# Tuning an antibody interface against a DUF504 protein

The target is a DUF504 domain-containing protein from Nitrososphaerota, and the sequence used may be just one domain of it. Its binding site combines helices, strands and loops, with acidic side chains scattered among hydrophobic patches.

Target sequence: MARKGRLEEIFSKALYADDAALYSVSYRDFENIVEVSLPEFVSLSENLQVIPQNRIVLVKKGNQILYRKHGY

Starting antibody Fv: VH: EVQLVQSGAEVKKPGESLKISCKGSGYNFSSSLIGWVRQMPGKGLEWMGIIYLFPSYIRYSPSFQGQVTISADKSISTAYLQWSSLKASDTAMYYCARNRRGRPGLAFWGQGTLVTVSS VL: DIQMTQSPSSLSASVGDRVTITCRASQSVSSQLNWYQQKPGKAPKLLIYAASSLQSGVPSRFSGSGSGTDFTLTISSLQPEDFATYYCQQRGSYPYTFGQGTKVEVK

Folding the sequences together gives this model.
Amino acid sequence: MARKGRLEEIFSKALYADDAALYSVSYRDFENIVEVSLPEFVSLSENLQVIPQNRIVLVKKGNQILYRKHGY
Amino acid sequence: EVQLVQSGAEVKKPGESLKISCKGSGYNFSSSLIGWVRQMPGKGLEWMGIIYLFPSYIRYSPSFQGQVTISADKSISTAYLQWSSLKASDTAMYYCARNRRGRPGLAFWGQGTLVTVSS
Amino acid sequence: DIQMTQSPSSLSASVGDRVTITCRASQSVSSQLNWYQQKPGKAPKLLIYAASSLQSGVPSRFSGSGSGTDFTLTISSLQPEDFATYYCQQRGSYPYTFGQGTKVEVK
């Protein structure tokens, strides 16, 4: 069984062990970068079904960067 | 076709309880969100709060925290807004709304539920 | 709470005019800003999401710009159906506050 990736660990912590409202997710929507709260992203993406995790470019908690995709 | 259908208008007295509903169709209700917006007569839009149905997550505006309860029943694709004791100042139009799939912004709105609270 | 201030509160305009409405946030909301149109007796309608992205089915005469604290909604050539009240809403931080609205009236 493959280990959970870094993003899955961040999402799990935010949703179950911290205040998810303090987190933001930026993702690619064609040529645009769209930033939303983490709970909204989970809803919008239908838990990564509609927006796969490879479209995520940045995850922050407040000003703290938790994940940054290469080249962003 | 995405639709949000709200329960009908209500006329209540101060101190009475009330639960209004917002039924969704034409999309996967169980993995969506429902926001609630108040508009007092002649006034602007006020964000009340939001429920994410997956992962079951609720947040309220501080102005509404403890004043209303937001909830949902996934088995009938319905979100609720509830008061335990209405006040005359609760007289307003109440909208439910949701985003479209994959993009932010409240793209779909219910028709509104007018709540009138008078003594 | 992030406060959203719209300018002007109301304006009078004629069909064909260029209309500009501004929205200022009390602190940065990045590009997490939406615009809505509302006509009397109707639910609001989403026009612009993510500051500048046009919602499907919205005429191209509507455009949004800005990021951070200063945002603009522009109607390049006002049409009769555009007389309405316009609201911005920030989504950068809970609570997701609306601006107070801008009423666009016939001159």

Antibody residues carry H: for the heavy chain or L: for the light chain, and target residues have no prefix. Numbering is sequential along each chain and follows no antibody scheme. All structures and binding outcomes here come from a model, and none has been measured. Each variant is built on, and compared with, the working design, meaning the best so far.

## CDR-H2 and the rim of the site

H:Tyr57→Val is predicted to diminish binding. The tyrosine packs against Ala20 and Pro39 and hydrogen-bonds to Asp19 and the Ala21 backbone. Valine, short and nonpolar, keeps only Pro39, and the nearby salt bridge from H:Arg59 to Asp19 also disappears. New packing elsewhere apparently cannot compensate, so the starting sequence remains the working design.

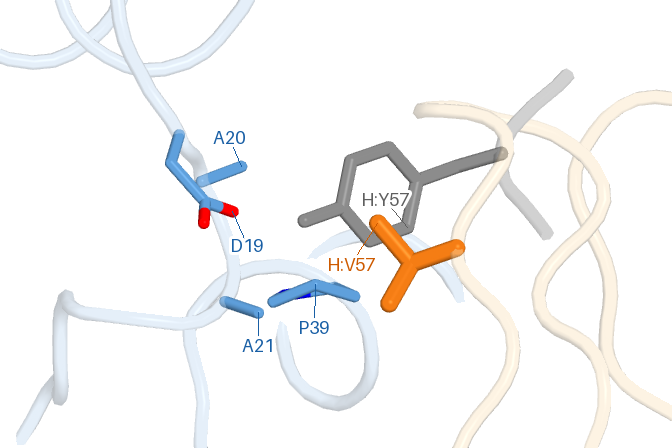
H:Tyr57→Val beside Asp19, Ala20, Ala21 and Pro39, with the old side chain gray, the new one orange and target residues blue. Only one of the repeated predictions is pictured each time, with dashes for its possible hydrogen bonds; the discussion ignores those that don't recur across predictions.

With H:Asn28→Gln and L:Tyr49→Ile together, the modelled interface deteriorates. Both positions are peripheral: H:28 gives up a faint contact with Glu46, while framework position L:49 grazes Asp29 before and after. The cost may lie farther away, where H:Tyr57, H:Arg59 and H:Gly102 lose polar contacts. Neither change is kept.

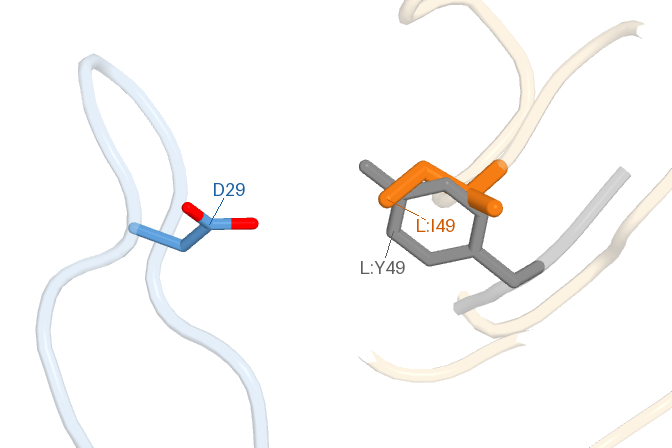
L:Tyr49→Ile near Asp29.

## Basic residues of CDR-L3 and CDR-H3

L:Arg91→Gly brings a large predicted loss and is dropped. This CDR-L3 arginine forms a salt bridge with Glu40, and without it the model cannot place the antibody reliably. Glycine removes the charge and adds backbone flexibility, either of which could matter.

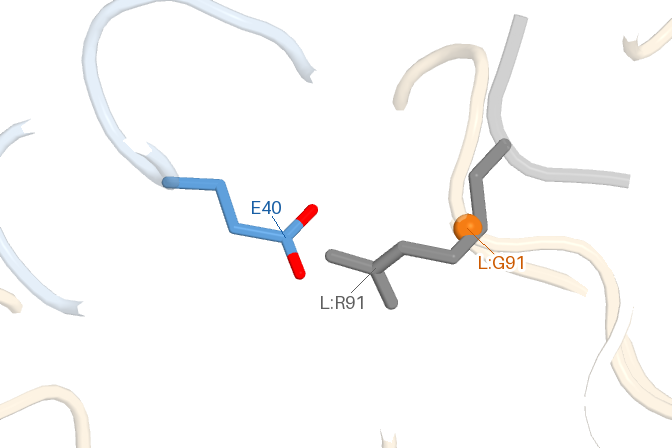
L:Arg91→Gly beside Glu40.

The variant combining H:Arg101→Lys and H:Arg103→Tyr is far less likely to bind, by the model, and is also discarded. In the working design, H:Arg101 packs against and forms a salt bridge with Glu46, and H:Arg103 does the same with Asp29. Lysine keeps the charge but lacks arginine's flat, hydrogen-bonding head, while tyrosine is neutral. No dependable pose emerges, and the two effects cannot be separated.

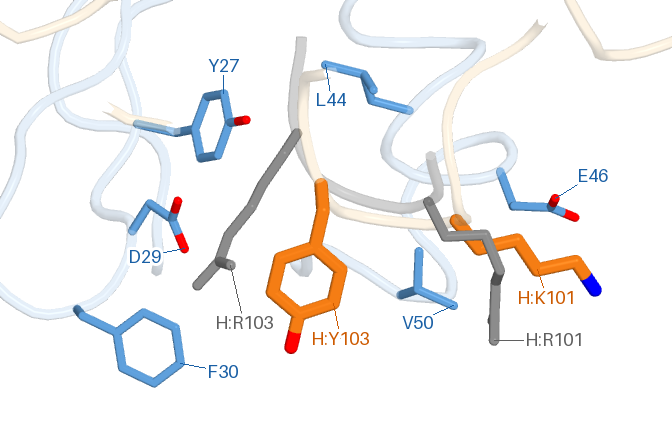
H:Arg101→Lys and H:Arg103→Tyr among Tyr27, Asp29, Leu44 and Glu46.

## CDR-H2, CDR-H3 and the neighbouring framework

Pairing H:Tyr52→Phe with L:Tyr49→Met gives a predicted loss. The phenylalanine preserves the CDR-H2 ring's packing on Pro39, Glu40 and Ser43, while methionine loses the faint touch on Asp29. Elsewhere, contacts are exchanged, with the H:Tyr57 hydrogen bond to Asp19 among those lost. The pair is set aside without showing which change is responsible.

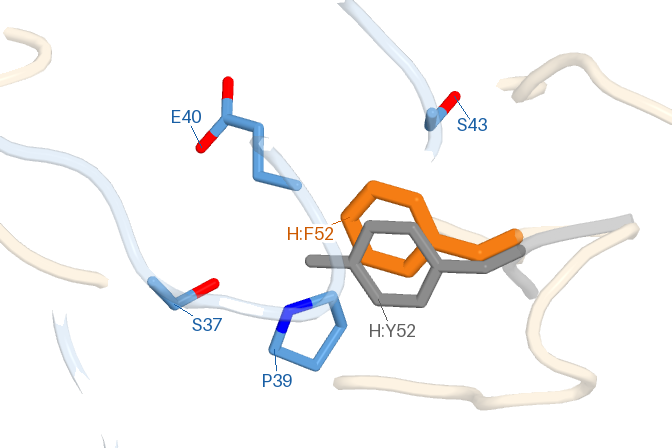
H:Tyr52→Phe beside Ser37, Pro39, Glu40 and Ser43.

H:Tyr52→Asn with H:Tyr57→Arg is expected to make a much weaker binder. Both original rings rest on Pro39, and replacing them with a small amide and a flexible cation plausibly strips away that cover. The resulting pose is too uncertain to confirm this, and both tyrosines stay.

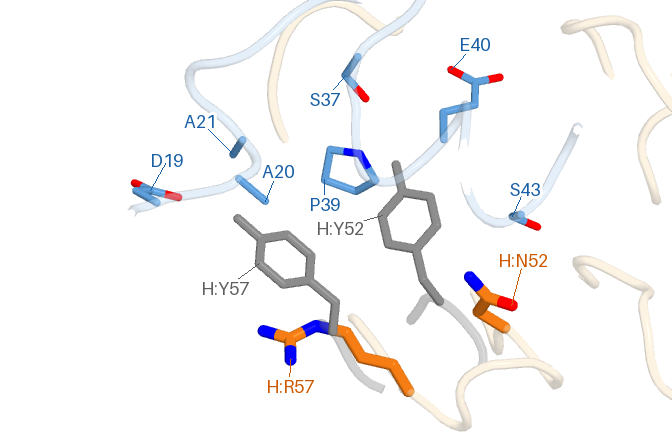
H:Tyr52→Asn and H:Tyr57→Arg around Asp19, Ala20, Pro39 and Glu40.

The modelled interface deteriorates sharply with H:Asn99→Gln and H:Arg103→Asn, which are not retained. H:Asn99 packs on Leu44, where a longer amide may fit poorly, and asparagine at H:103 cannot form the salt bridge to Asp29. Either could explain why the model finds no trustworthy arrangement.

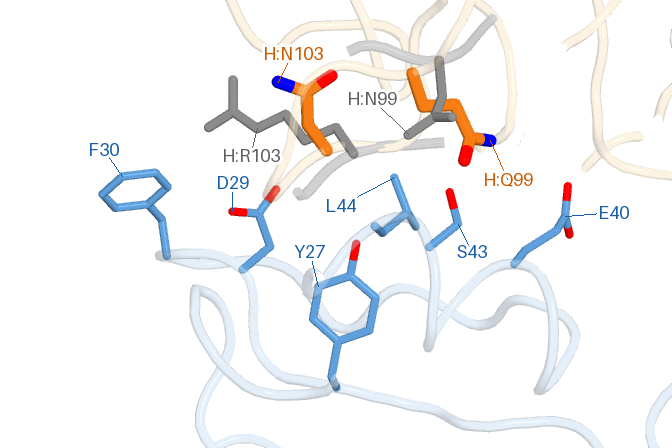
H:Asn99→Gln and H:Arg103→Asn near Asp29, Ser43 and Leu44.

L:Tyr49→Arg alone is predicted to diminish binding. It turns a glancing contact with Asp29 into a salt bridge, but H:Arg59 loses its own bridge to Asp19 and H:Tyr57 its hydrogen bond to Ala21. An attractive local interaction seems to be paid for across the interface, so the starting sequence still stands.

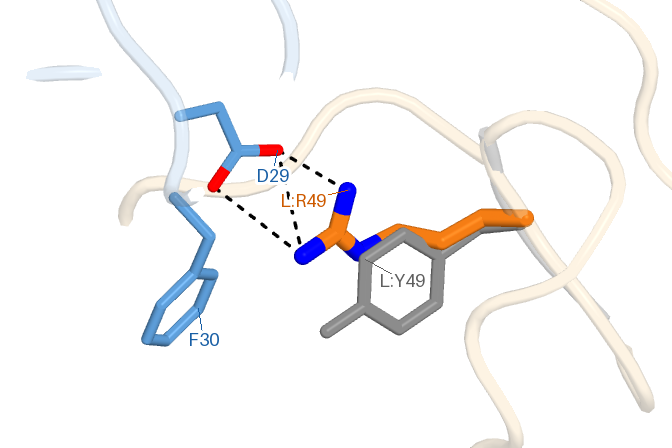
L:Tyr49→Arg near Asp29 and Phe30, with the old binder superimposed on the new pose.

## The CDR-H3 tip and CDR-L1

H:Gly102→Glu yields a predicted gain and enters the working design. Glycine binds only through its backbone, hydrogen-bonding to Tyr27 and to the Leu44 backbone. Glutamate preserves these bonds, packs on Val50 and Ile51, and reaches Arg55 to form a salt bridge. The likely benefit is a side chain that fills unused space and meets an opposite charge while leaving the loop's anchoring intact.

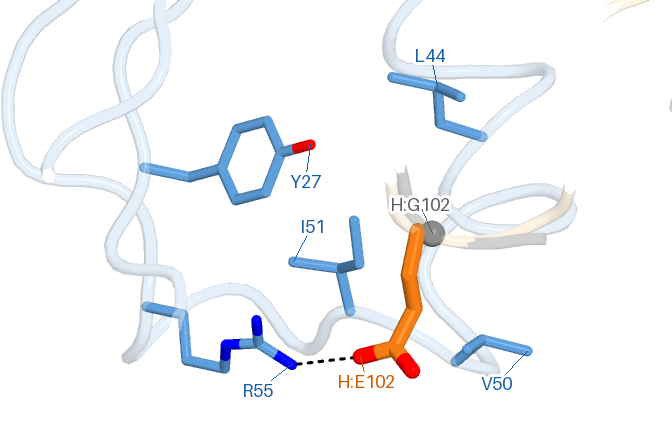
H:Gly102→Glu among Tyr27, Leu44, Val50, Ile51 and Arg55.

L:Ser30→His makes binding less likely, by the model. The small CDR-L1 serine hydrogen-bonds to Glu35 on a target strand, whereas histidine only brushes it. The larger ring probably cannot reproduce the hydroxyl's geometry, and serine is kept.

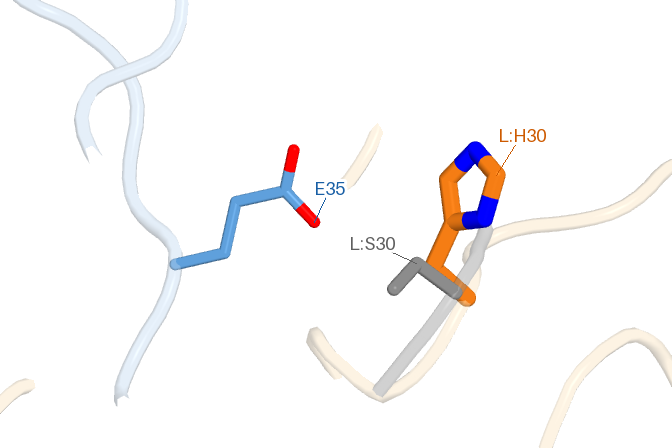
L:Ser30→His beside Glu35.

## Loops around the Pro39 to Leu44 stretch

H:Tyr52→Phe, now made alone with H:Glu102 in place, is predicted to boost binding and is carried forward. In this background tyrosine packs only on Pro39, while phenylalanine also reaches Glu40. H:Asn28 gains packing and a hydrogen bond with Glu46, and the H:Ser31 backbone bonds to Ser43. Shedding the hydroxyl may let the loops settle more closely. The earlier loss with this change could reflect either the accompanying L:Met49 or the different background.

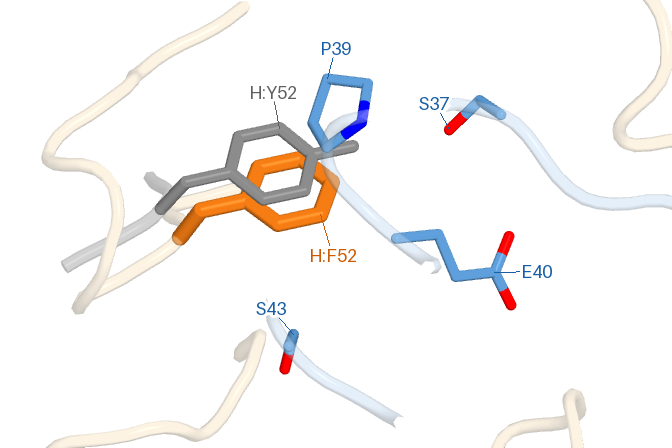
H:Tyr52→Phe near Pro39, Glu40 and Ser43.

A large predicted loss follows H:Leu33→Asn. This CDR-H1 leucine packs on Glu40 and hydrogen-bonds to Ser43 through its backbone. Asparagine still bonds to Ser43 but loses the packing, and H:Asn28 lets go of Glu46. A polar group appears to be a poor substitute for hydrophobic bulk here, so leucine remains.

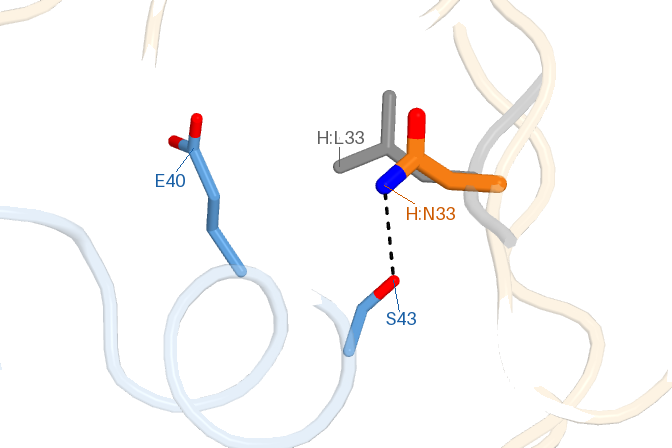
H:Leu33→Asn beside Glu40 and Ser43.

With H:Pro55→Val and L:Tyr96→Trp, the modelled interface improves, and both join the working design. Valine keeps proline's contact with Leu15 but loses Val42. In CDR-L3, tyrosine's marginal contact with Ser37 gives way to tryptophan packing on Glu40. L:Tyr94 now packs on Ala21 and hydrogen-bonds to Ser37, and L:Arg91 bonds to the Glu35 backbone, while H:Leu33, H:Tyr57 and H:Asn99 lose hydrogen bonds. A closer light-chain fit may outweigh these losses, but neither change can be credited alone.

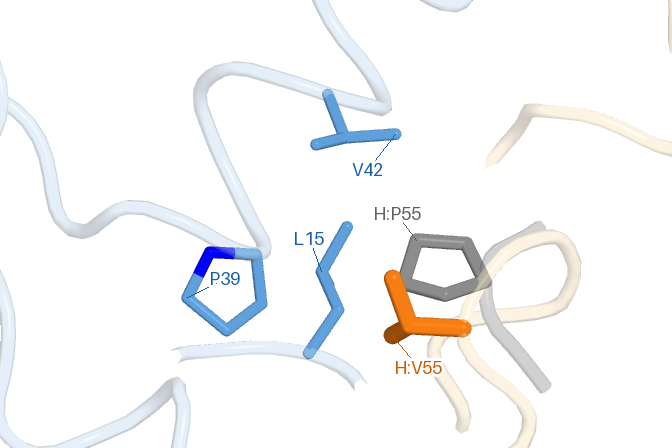
H:Pro55→Val near Leu15, Pro39 and Val42.

## CDR-L3, CDR-H1, CDR-L1 and CDR-H3

L:Gly92→Asn leaves predicted binding about the same and is not adopted. Although it adjoins L:Arg91, this position makes no lasting target contact with either residue, so the added amide probably has nothing to engage.

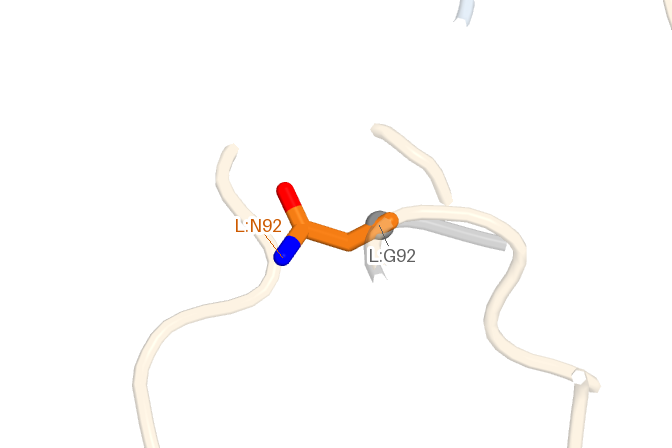
L:Gly92→Asn, with no target residue close enough to draw.

Combining H:Ser31→Pro and L:Ser30→Asp is expected to give a weaker binder. Proline retains the packing on Glu46 and adds a backbone hydrogen bond to Ser43. Aspartate replaces the hydrogen bond to Glu35 with a nearby like charge, and H:Asn28 and H:Leu33 lose packing. Repulsion is a plausible cause, though it is not isolated, and both serines stay.

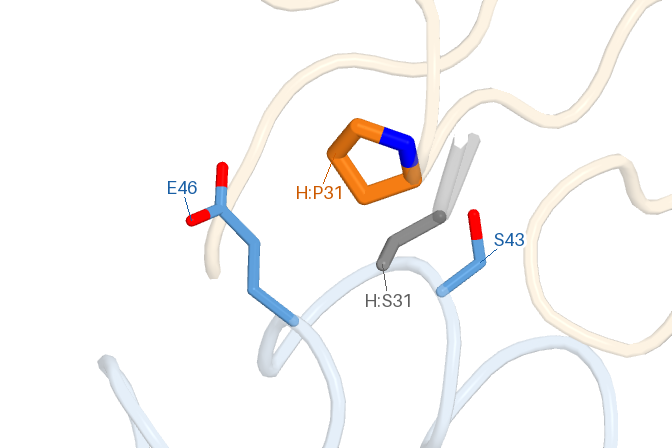
H:Ser31→Pro beside Ser43 and Glu46.

H:Glu102→Pro is predicted to diminish binding greatly and is rejected. Proline keeps the Tyr27 hydrogen bond and Ile51 packing but loses Val50, the Arg55 salt bridge and the backbone bond to Leu44. It has neither a charge nor a backbone NH, which fits these losses. Removing glutamate's like charge near Asp29 apparently offers too little in return.

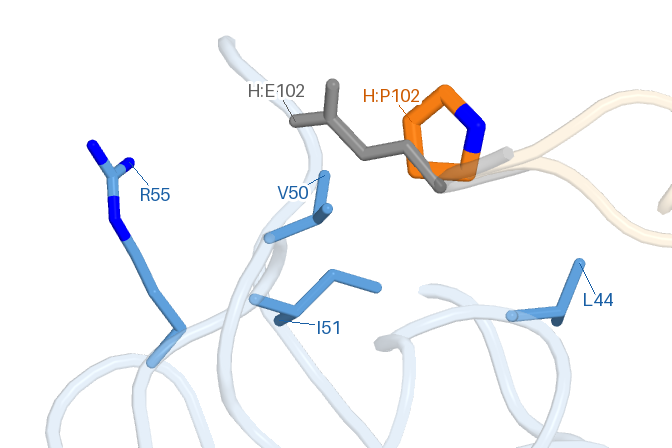
H:Glu102→Pro among Leu44, Val50, Ile51 and Arg55.

## The resulting complex

The best design carries H:Tyr52→Phe, H:Pro55→Val, H:Gly102→Glu and L:Tyr96→Trp. It is predicted to be a much stronger binder than the start, with a confidently modelled interface.

Final Fv: VH: EVQLVQSGAEVKKPGESLKISCKGSGYNFSSSLIGWVRQMPGKGLEWMGIIFLFVSYIRYSPSFQGQVTISADKSISTAYLQWSSLKASDTAMYYCARNRRERPGLAFWGQGTLVTVSS VL: DIQMTQSPSSLSASVGDRVTITCRASQSVSSQLNWYQQKPGKAPKLLIYAASSLQSGVPSRFSGSGSGTDFTLTISSLQPEDFATYYCQQRGSYPWTFGQGTKVEVK

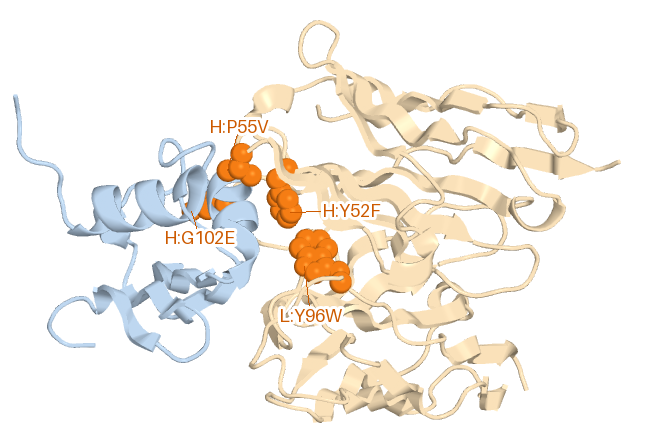
The whole final complex, with the target pale blue, the binder pale orange and side chains that differ from the start as orange spheres.

## What this target wants from a binder

The predictions favor arginines facing the target's acids: L:91 at Glu40, H:101 at Glu46, H:103 at Asp29 and H:59 at Asp19. Only L:91 is tested alone. At H:102 they favor a glutamate that reaches Arg55 and packs on Val50 and Ile51, with its backbone free to bond to Tyr27 and Leu44.

Around the target's helices, the preference is for hydrophobic packing from H:Leu33 and H:Phe52, along with H:Val55 and L:Trp96 as a pair. The unchanged H:Phe54 and H:Pro104 cover Val42 and the Val34, Val36 and Leu44 patch, respectively. A small hydroxyl suits L:30 opposite Glu35. Tyrosine beats valine at H:57 in the starting background, although it has no steady contact in the final model.

The predictions argue against removing the arginines, putting proline at H:102 or asparagine at H:33, and placing a bulky or acidic residue at L:30. No variant that replaces L:Tyr49 helps, even one adding a salt bridge, so each new contact should be weighed against those it displaces.